A phenylalanine in a loop of the UPF0102 protein QNI16_18065 from Xanthocytophaga flavus lies at the centre of this site, where both helices of a 75-residue minibinder meet it. Every structure and binding outcome described here is predicted, and none is measured.

Target sequence: MKYSKTKQTGNRGEDQAAEWLQSKGFEIVTRNFRYKRAEIDLIVRKDSCLIFVEVKTRSGTEFGEPETFVSSTQRKQIHAAAAEYIDSINWQRDIRFDIIAITLGNTTELFHIEDAFY

Starting binder sequence: MSEEEIELIRRIEKYSENVTQLTQILINYIEEGADPEALEEIIEFIELELKRIRELIEELAGEDGGGSSFLSFLQ

Predicted starting complex, target first:
């Protein structure tokens, strides 16, 4: 079996994002929610707000693969998956879309962009 | 100030903090040699936050006839 460095790095960054969010009082509701071809990395809740989190992790450069941040296509996919999740649990309160950007290295640097897009 | 105005100012502050963090992310990406497409995407998020701030400032200023907007508030 082979894992690309990018996929393994993303899983480790997701764990750190979840731990960071829990330390800040967020409740982790679901991880890796999938709907059709879309995936939401973390779904969390705080203060009656349901928050859909995209986790973007960098740990190094992989040869031959173009790198992006969070594309408009990815945002549309996240919106579609969020709509399905909201409907499935009949959520009727506030929602929000956040980005967590993480650099993995000797020192982990984490940026939490609350209400990053809509 | 009304509670509504206080909330608008709080949101402006939040989106301003987002711009600061996104700028730091942009610098990190530049230093690590990220592709221009990634840099452009980060810039697009910064532009979104600034648009939100502008809209909140216009809302805070009120519309005294719907003509002037953005800068009437800043004298």
């Amino acid at each position: 079996m082979k894992y690309s460095k990018t996929k393994q790095t993303g899983n480790r960054g997701e764990d750190q994002a979840a731990e960071w969010l829990q330390s800040k009082g967020f409740e982790i509701v679901t991880r890796n929610f999938r709907y059709k071809r879309a995936e939401i990395d973390l779904i969390v809740r705080k203060d009656s707000c349901l928050i859909f989190v995209e986790v973007k992790t960098r740990s190094g450069t992989e040869f031959g693969e173009p790198e992006t941040f969070v594309s408009s296509t990815q945002r549309k996919q996240i919106h579609a998956a969020a709509a399905e999740y909201i409907d499935s649990i009949n959520w009727q309160r506030d929602i929000r879309f956040d980005i967590i950007a993480i650099t993995l290295g000797n020192t982990t640097e984490l940026f939490h962009i609350e209400d990053a897009f809509y | 100030m009304s509670e509504e105005e206080i909330e608008l100012i709080r949101r402006i502050e939040k989106y301003s903090e987002n711009v600061t963090q996104l700028t730091q992310i942009l610098i990190n990406y530049i230093e690590e040699g990220a592709d221009p497409e990634a840099l452009e995407e980060i810039i697009e998020f910064i532009e979104l936050e600034l648009k939100r701030i502008r809209e909140l400032i216009e809302e805070l200023a009120g519309e005294d006839g719907g003509g002037s907007s953005f800068l009437s508030f800043l004298q």

That phenylalanine is the target's Phe69. The binder's first helix runs along the strand carrying target Phe111 and Ile113, while its second extends from target Thr68 to Phe117 and Tyr118. The starting sequence is the first working design, and each trial is compared with the working design of the moment.

## Trial 1: Positions 32, 41, 45 and 48

Glu32Arg + Glu41Asn + Phe45Trp + Leu48Phe gives a far poorer predicted binder, with no reliable placement on the target. Originally, Glu32 pairs with target Arg58, Glu41 hydrogen-bonds to the backbone of target Phe69 and Val70, and Phe45 and Leu48 meet target Phe117. Charge reversal and crowding are plausible but inseparable causes.

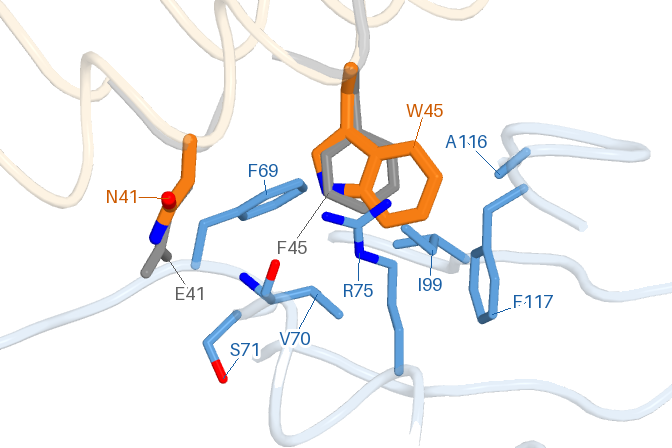
Phe45Trp + Glu41Asn overlaid on the earlier pose near target Phe69, Val70 and Phe117, with old side chains gray, new ones orange and target residues blue. Here and below, any dashes link polar atoms that lie close in one sampled model; the text counts only contacts that most of the models share.

## Trial 2: Positions 32, 44, 48 and 52

Glu32Arg + Glu44Asp + Leu48Phe + Arg52Ile is predicted to destabilize the complex. Arg32 exchanges the salt bridge with target Arg58 for a hydrogen bond to the backbone of target Gly60. Phe48 additionally reaches target Ala116, but Asp44 and Ile52 make no lasting contact, so Arg52's links to target Asp115 and Tyr118 disappear. No single loss can be blamed.

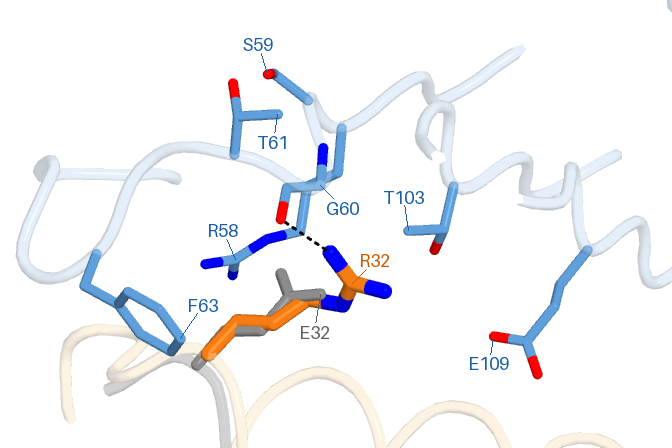
Glu32Arg beside target Arg58, Gly60 and Phe63.

## Trial 3: Position 45

Phe45Leu is expected to be a stronger binder and becomes the working design. From the second helix, phenylalanine touches target Phe69, Val70, Arg75, Ile99 and Phe117. Leucine retains Phe69 and Arg75, while binder Glu41 loses its hydrogen bond to target Val70. These losses do not explain the gain, though a smaller, more flexible hydrophobic group may fit more easily.

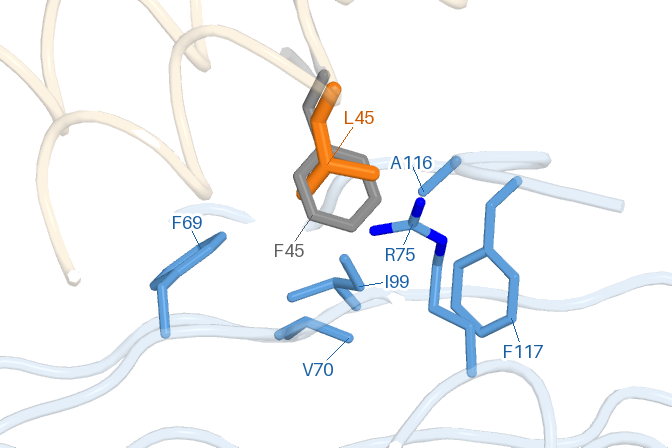
Phe45Leu among target Phe69, Arg75, Ile99 and Phe117.

## Trial 4: Positions 28, 32, 41 and 48

Asn28Gln + Glu32Ala + Glu41Asp + Leu48Ile is predicted to stabilize the complex, and all four join Leu45 in the working design. Gln28 keeps the hydrogen bond to target Glu109 and adds packing against target Phe111. Ala32 gives up the salt bridge to target Arg58 but forms a main-chain hydrogen bond with target Gly64. Asp41 still holds the backbone of target Phe69, and Ile48 reaches target Tyr118 as well as Phe117.

Elsewhere, binder Tyr29 meets target Pro66, binder Ala38 forms a main-chain bond with target Glu67, and binder Glu44 pairs with target Arg75. Shorter side chains may let the target loop settle closer, although the credit belongs to the set.

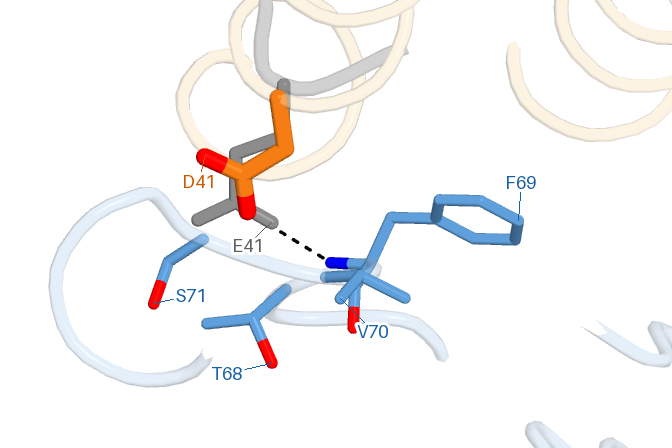
Glu41Asp beside target Thr68, Phe69, Val70 and Ser71.

## Trial 5: Position 25

Ile25Leu leaves predicted binding essentially unchanged and is not retained. Either isomer projects from the first helix onto target Phe69, Ala101 and Phe111, suggesting that this nonpolar patch accepts both branching patterns.

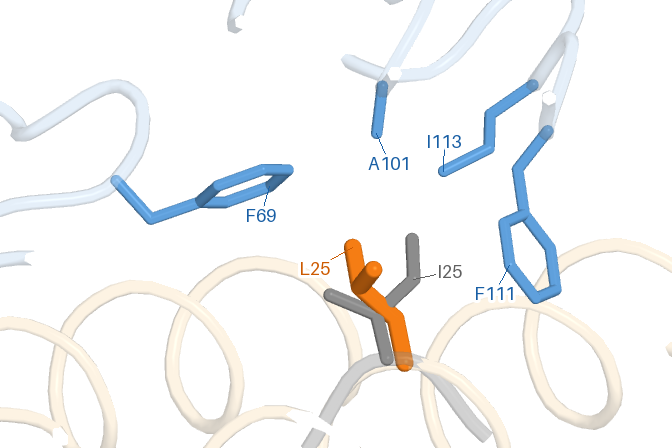
Ile25Leu among target Phe69, Ala101, Phe111 and Ile113.

## Trial 6: Position 35

Asp35Ala is a comparable predicted binder, so aspartate stays. In the loop joining the binder's helices, both residues form a main-chain hydrogen bond with target Pro66 and rest against target Glu67. Neither interaction appears to need the carboxylate.

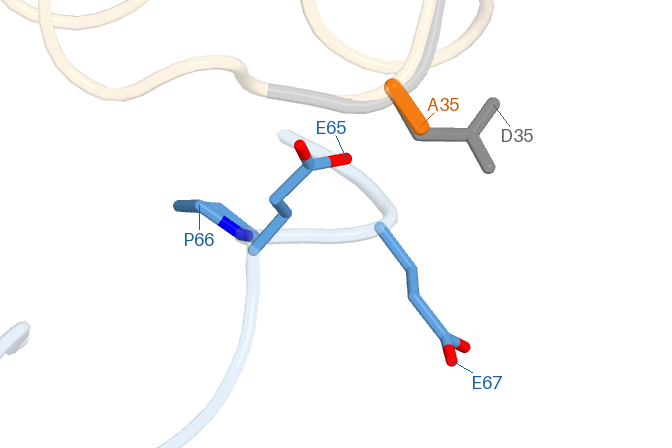
Asp35Ala beside target Glu65, Pro66 and Glu67.

## Trial 7: Positions 18, 34, 37 and 44

With Asn18Gln + Ala34Pro + Glu37Gly + Glu44Trp, the design is expected to be a much weaker binder, and no dependable complex emerges. Tryptophan cannot reproduce Glu44's salt bridge with target Arg75, and glutamine may misplace the amide that Asn18 offers the backbone of target Glu114. Proline and glycine could also disturb the turn into the second helix.

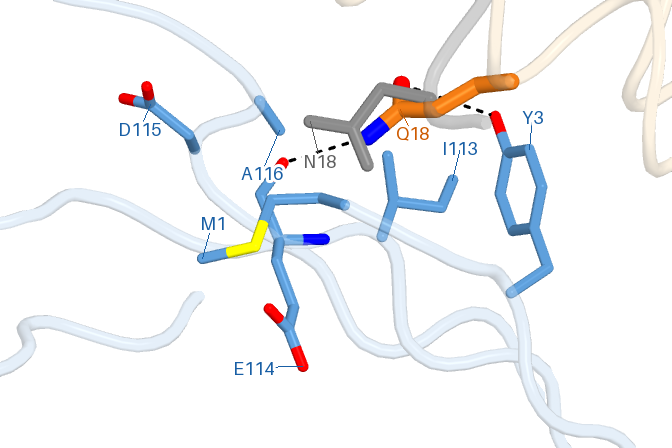
Asn18Gln with target Ile113, Glu114 and Asp115.

## Trial 8: Positions 18, 33, 34 and 37

Asn18Leu + Gly33His + Ala34Ile + Glu37Tyr is predicted to destabilize the complex severely, leaving its geometry uncertain. Leucine lacks the amide that bonds to target Glu114. The other substitutions add bulk where the binder skirts target Gly64, Pro66 and Glu67, possibly obstructing that approach.

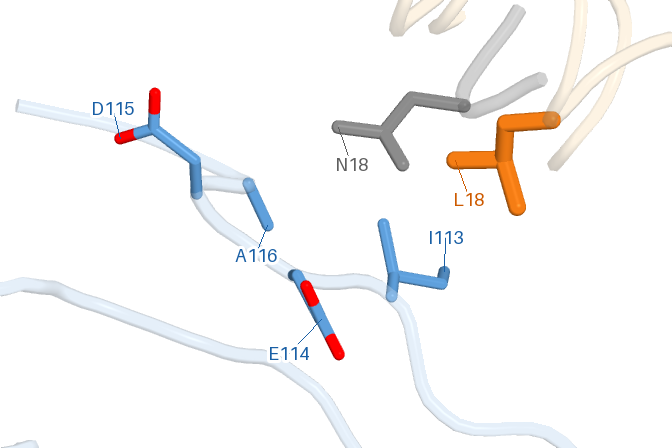
Asn18Leu with target Ile113, Glu114, Asp115 and Ala116.

## Trial 9: Positions 28, 32, 42 and 49

Gln28Glu + Ala32Tyr + Ile42Ala + Glu49Tyr yields a far poorer predicted binder. Glu28 bonds to target Thr103 but puts negative charge beside target Glu109, glutamine's former partner. Ala42 only grazes target Phe69, against which isoleucine sits, and binder contacts with target Pro66 and Glu67 are lost.

Tyr32 gains contacts around target Arg58, as does Tyr49 from target Ile113 to Ala116. These additions apparently cannot offset the repulsion and lost packing.

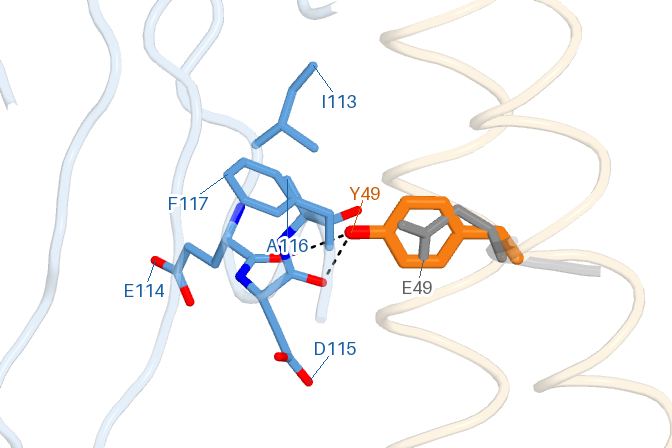
Glu49Tyr alongside target residues Ile113 through Phe117.

## Trial 10: Positions 32, 35, 37 and 52

Ala32Glu + Asp35Tyr + Glu37Asp + Arg52Pro is expected to be a weaker binder. The salt bridge to target Arg58 returns, but the main-chain bonds to target Gly64 and Pro66 vanish. Pro52 touches only target Tyr118, and binder Tyr15 also releases target Asp115. Proline may distort the second helix, though its effect is not isolated.

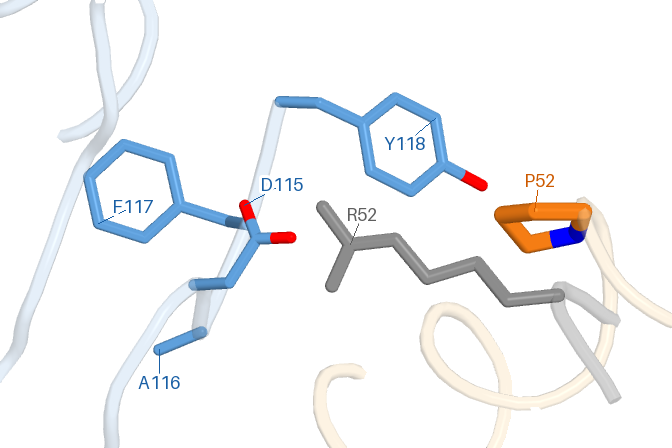
Arg52Pro near target Asp115, Phe117 and Tyr118.

## Trial 11: Position 15

Tyr15His alone is predicted to destabilize the complex greatly. On the first helix, tyrosine lies against target Asp115 and hydrogen-bonds to it. Histidine still touches that residue but bonds to its backbone, and the binder adopts a different pose. The reach of the phenolic hydroxyl probably helps set the binder's orientation.

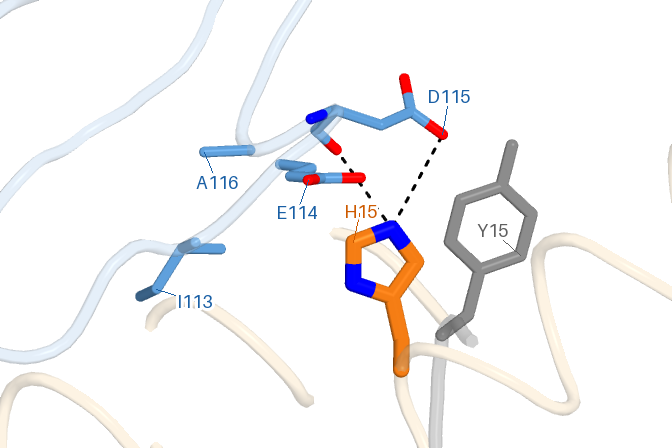
Tyr15His near target Glu114, Asp115 and Ala116.

## Trial 12: Positions 15, 18, 35 and 38

Tyr15Phe + Asn18Tyr + Asp35Glu + Ala38Met is a much poorer predicted binder that cannot be placed with confidence. It removes the hydroxyl and amide that bond to target Asp115 and Glu114, respectively. Methionine may also be too large where Ala38 nestles against target Glu67 and Thr68.

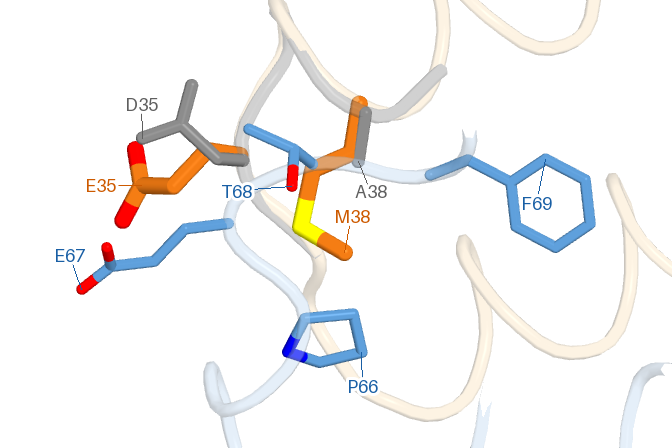
Ala38Met + Asp35Glu overlaid on the earlier pose, with target Pro66, Glu67, Thr68 and Phe69.

## Trial 13: Positions 15, 29, 34 and 38

Tyr15Lys + Tyr29Phe + Ala34Asp + Ala38Gly is expected to be a far weaker binder, and it docks differently. Lys15 bonds to the backbone of target Glu114 and Asp115, while Phe29 leaves target Arg58, Pro66 and Phe69 for Glu109. Asp34 and Gly38 lose hold of the target loop. These shifts may reflect the displaced binder more than local chemistry.

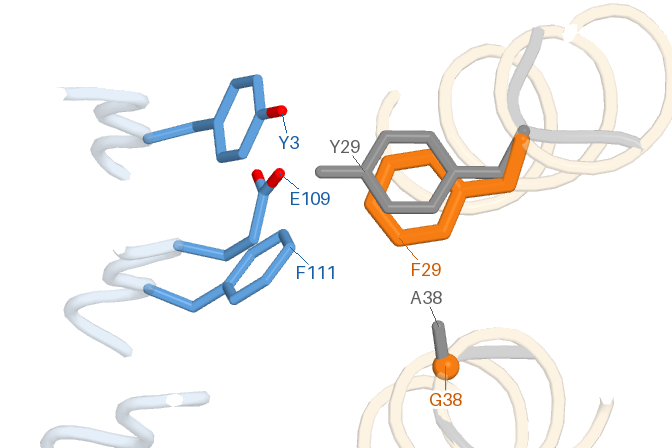
Tyr29Phe + Ala38Gly, with the old binder overlaid on the new pose and target Tyr3, Glu109 and Phe111 drawn.

## Trial 14: Position 29

Tyr29Arg makes a far poorer predicted binder, without a trustworthy bound structure. Near the end of the first helix, tyrosine lies against target Arg58, Pro66 and Phe69. Arginine removes the ring and would bring positive charge toward target Arg58, either of which could account for the result.

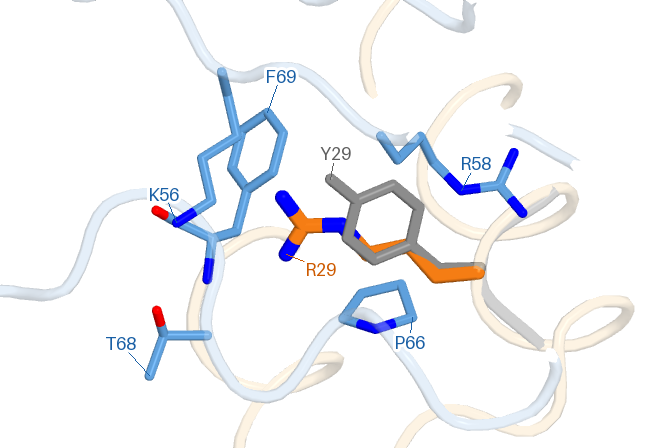
Tyr29Arg overlaid on the earlier pose among target Lys56, Arg58, Pro66 and Phe69.

## Trial 15: Position 21

Gln21Lys is predicted neither to stabilize nor to destabilize the complex appreciably, and glutamine remains. Both first-helix residues lie across target Phe111 and Ile113 and bond to the backbone of target His112. A long side chain ending in a hydrogen-bond donor seems sufficient.

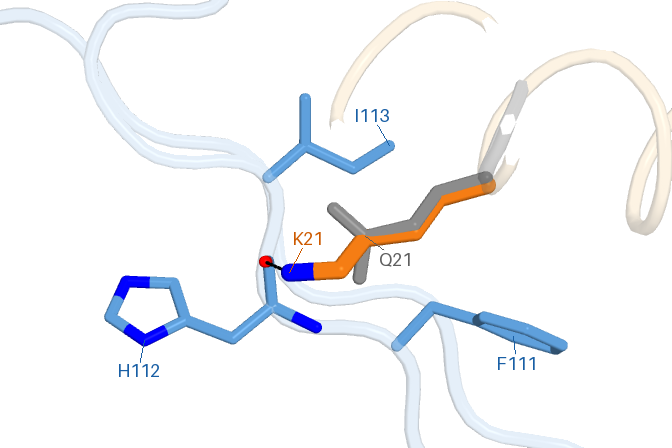
Gln21Lys beside target Phe111, His112 and Ile113.

## Trial 16: Positions 14, 21, 34 and 41

Lys14Arg + Gln21Lys + Ala34Tyr + Asp41Ile is predicted to destabilize the complex sharply, with no credible pose. Lys21 is tolerated alone, and arginine preserves the charge that pairs with target Glu114. Suspicion therefore falls on Tyr34, which may crowd target Pro66, and Ile41, whose side chain cannot hydrogen-bond to target Phe69.

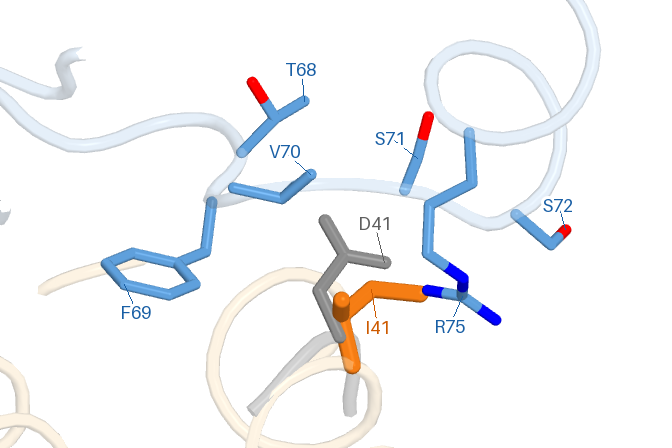
Asp41Ile overlaid on the earlier pose near target Phe69, Ser71 and Arg75.

## Trial 17: Position 38

Ala38Gly is expected to bind about equally well and is not adopted. Early in the second helix, alanine bonds to the main chain of target Glu67 and rests on target Thr68, whereas glycine merely brushes them. Binder Gln28 and Asp35 also lose some packing, so these contacts appear dispensable here.

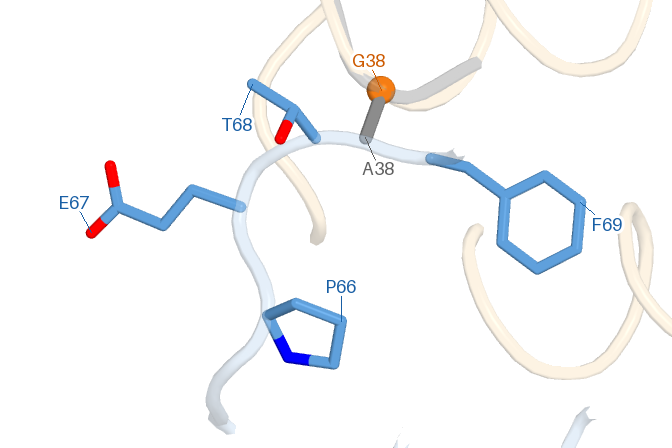
Ala38Gly beside target Glu67, Thr68 and Phe69.

## Trial 18: Position 52

Arg52Gln gives a similar predicted binder, and arginine is kept. From the second helix, glutamine still touches target Tyr118 but loses target Phe117 and every link to target Asp115, while binder Glu49 gains contact with target Ala116. The salt bridge seems to add little, so its loss alone is unlikely to explain trials 2 and 10.

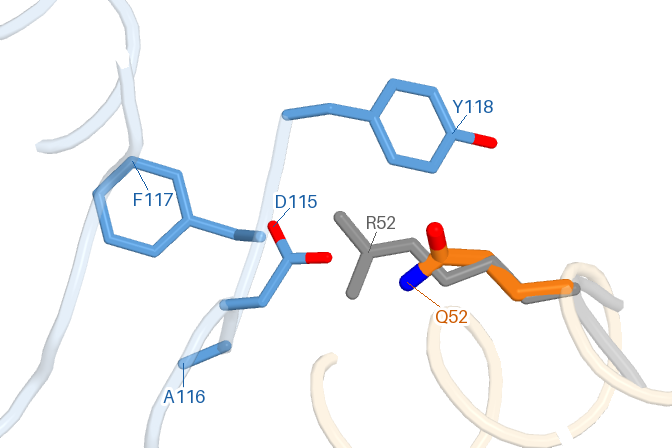
Arg52Gln near target Asp115, Ala116, Phe117 and Tyr118.

## Trial 19: Positions 18, 29, 38 and 42

Asn18Leu + Tyr29Phe + Ala38Arg + Ile42Met is expected to be a much weaker binder, and its position on the target is unresolved. The amide serving target Glu114 is again removed, arginine may crowd target Thr68, and positions 29 and 42 change beside target Phe69. Their separate effects are unknown.

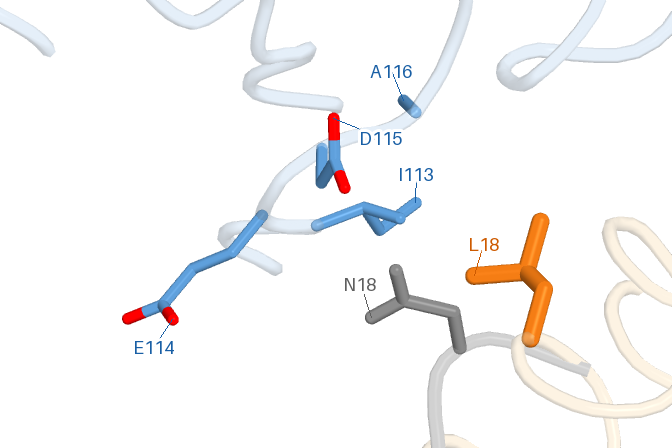
Asn18Leu alongside target residues Ile113 through Ala116.

## What the predictions favor

The best design overall comes from trial 4. It carries Asn28Gln + Glu32Ala + Glu41Asp + Phe45Leu + Leu48Ile, has a confidently modelled interface, and is a better predicted binder than the start.

Final binder sequence: MSEEEIELIRRIEKYSENVTQLTQILIQYIEAGADPEALEDIIELIEIELKRIRELIEELAGEDGGGSSFLSFLQ

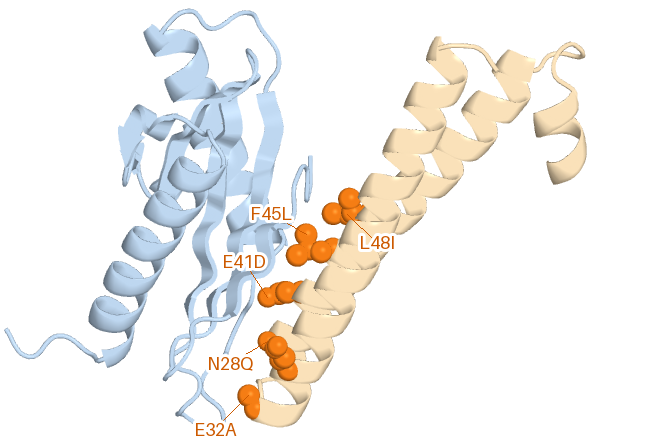
The final complex, with the target pale blue, the binder pale orange and side chains that differ from the start as orange spheres.

The predictions favor a hydrophobic surround for target Phe69, built from binder Tyr29, isoleucine or leucine at 25, Ile42, and leucine in preference to phenylalanine at 45. Binder Ile48 extends this surface to target Phe117 and Tyr118.

Polar groups appear to align the helices: binder Tyr15 with target Asp115, Asn18 with the backbone of target Glu114, glutamine or lysine at 21 with that of target His112, and Asp41 with that of target Phe69. Small residues at binder positions 32, 34 and 38 seem to suit the target loop, as a neutral amide at 28 suits target Glu109. Single substitutions support Tyr15, Tyr29 and Leu45, whereas the other preferences rest mainly on combined changes. Binder positions 35 and 52 tolerate losing their charge.

The predictions argue against replacing binder Tyr15, Asn18 or Tyr29, adding bulk around the binder's loop, and placing like charges beside target Arg58 or Glu109. Additional contacts alone do not make a better predicted binder.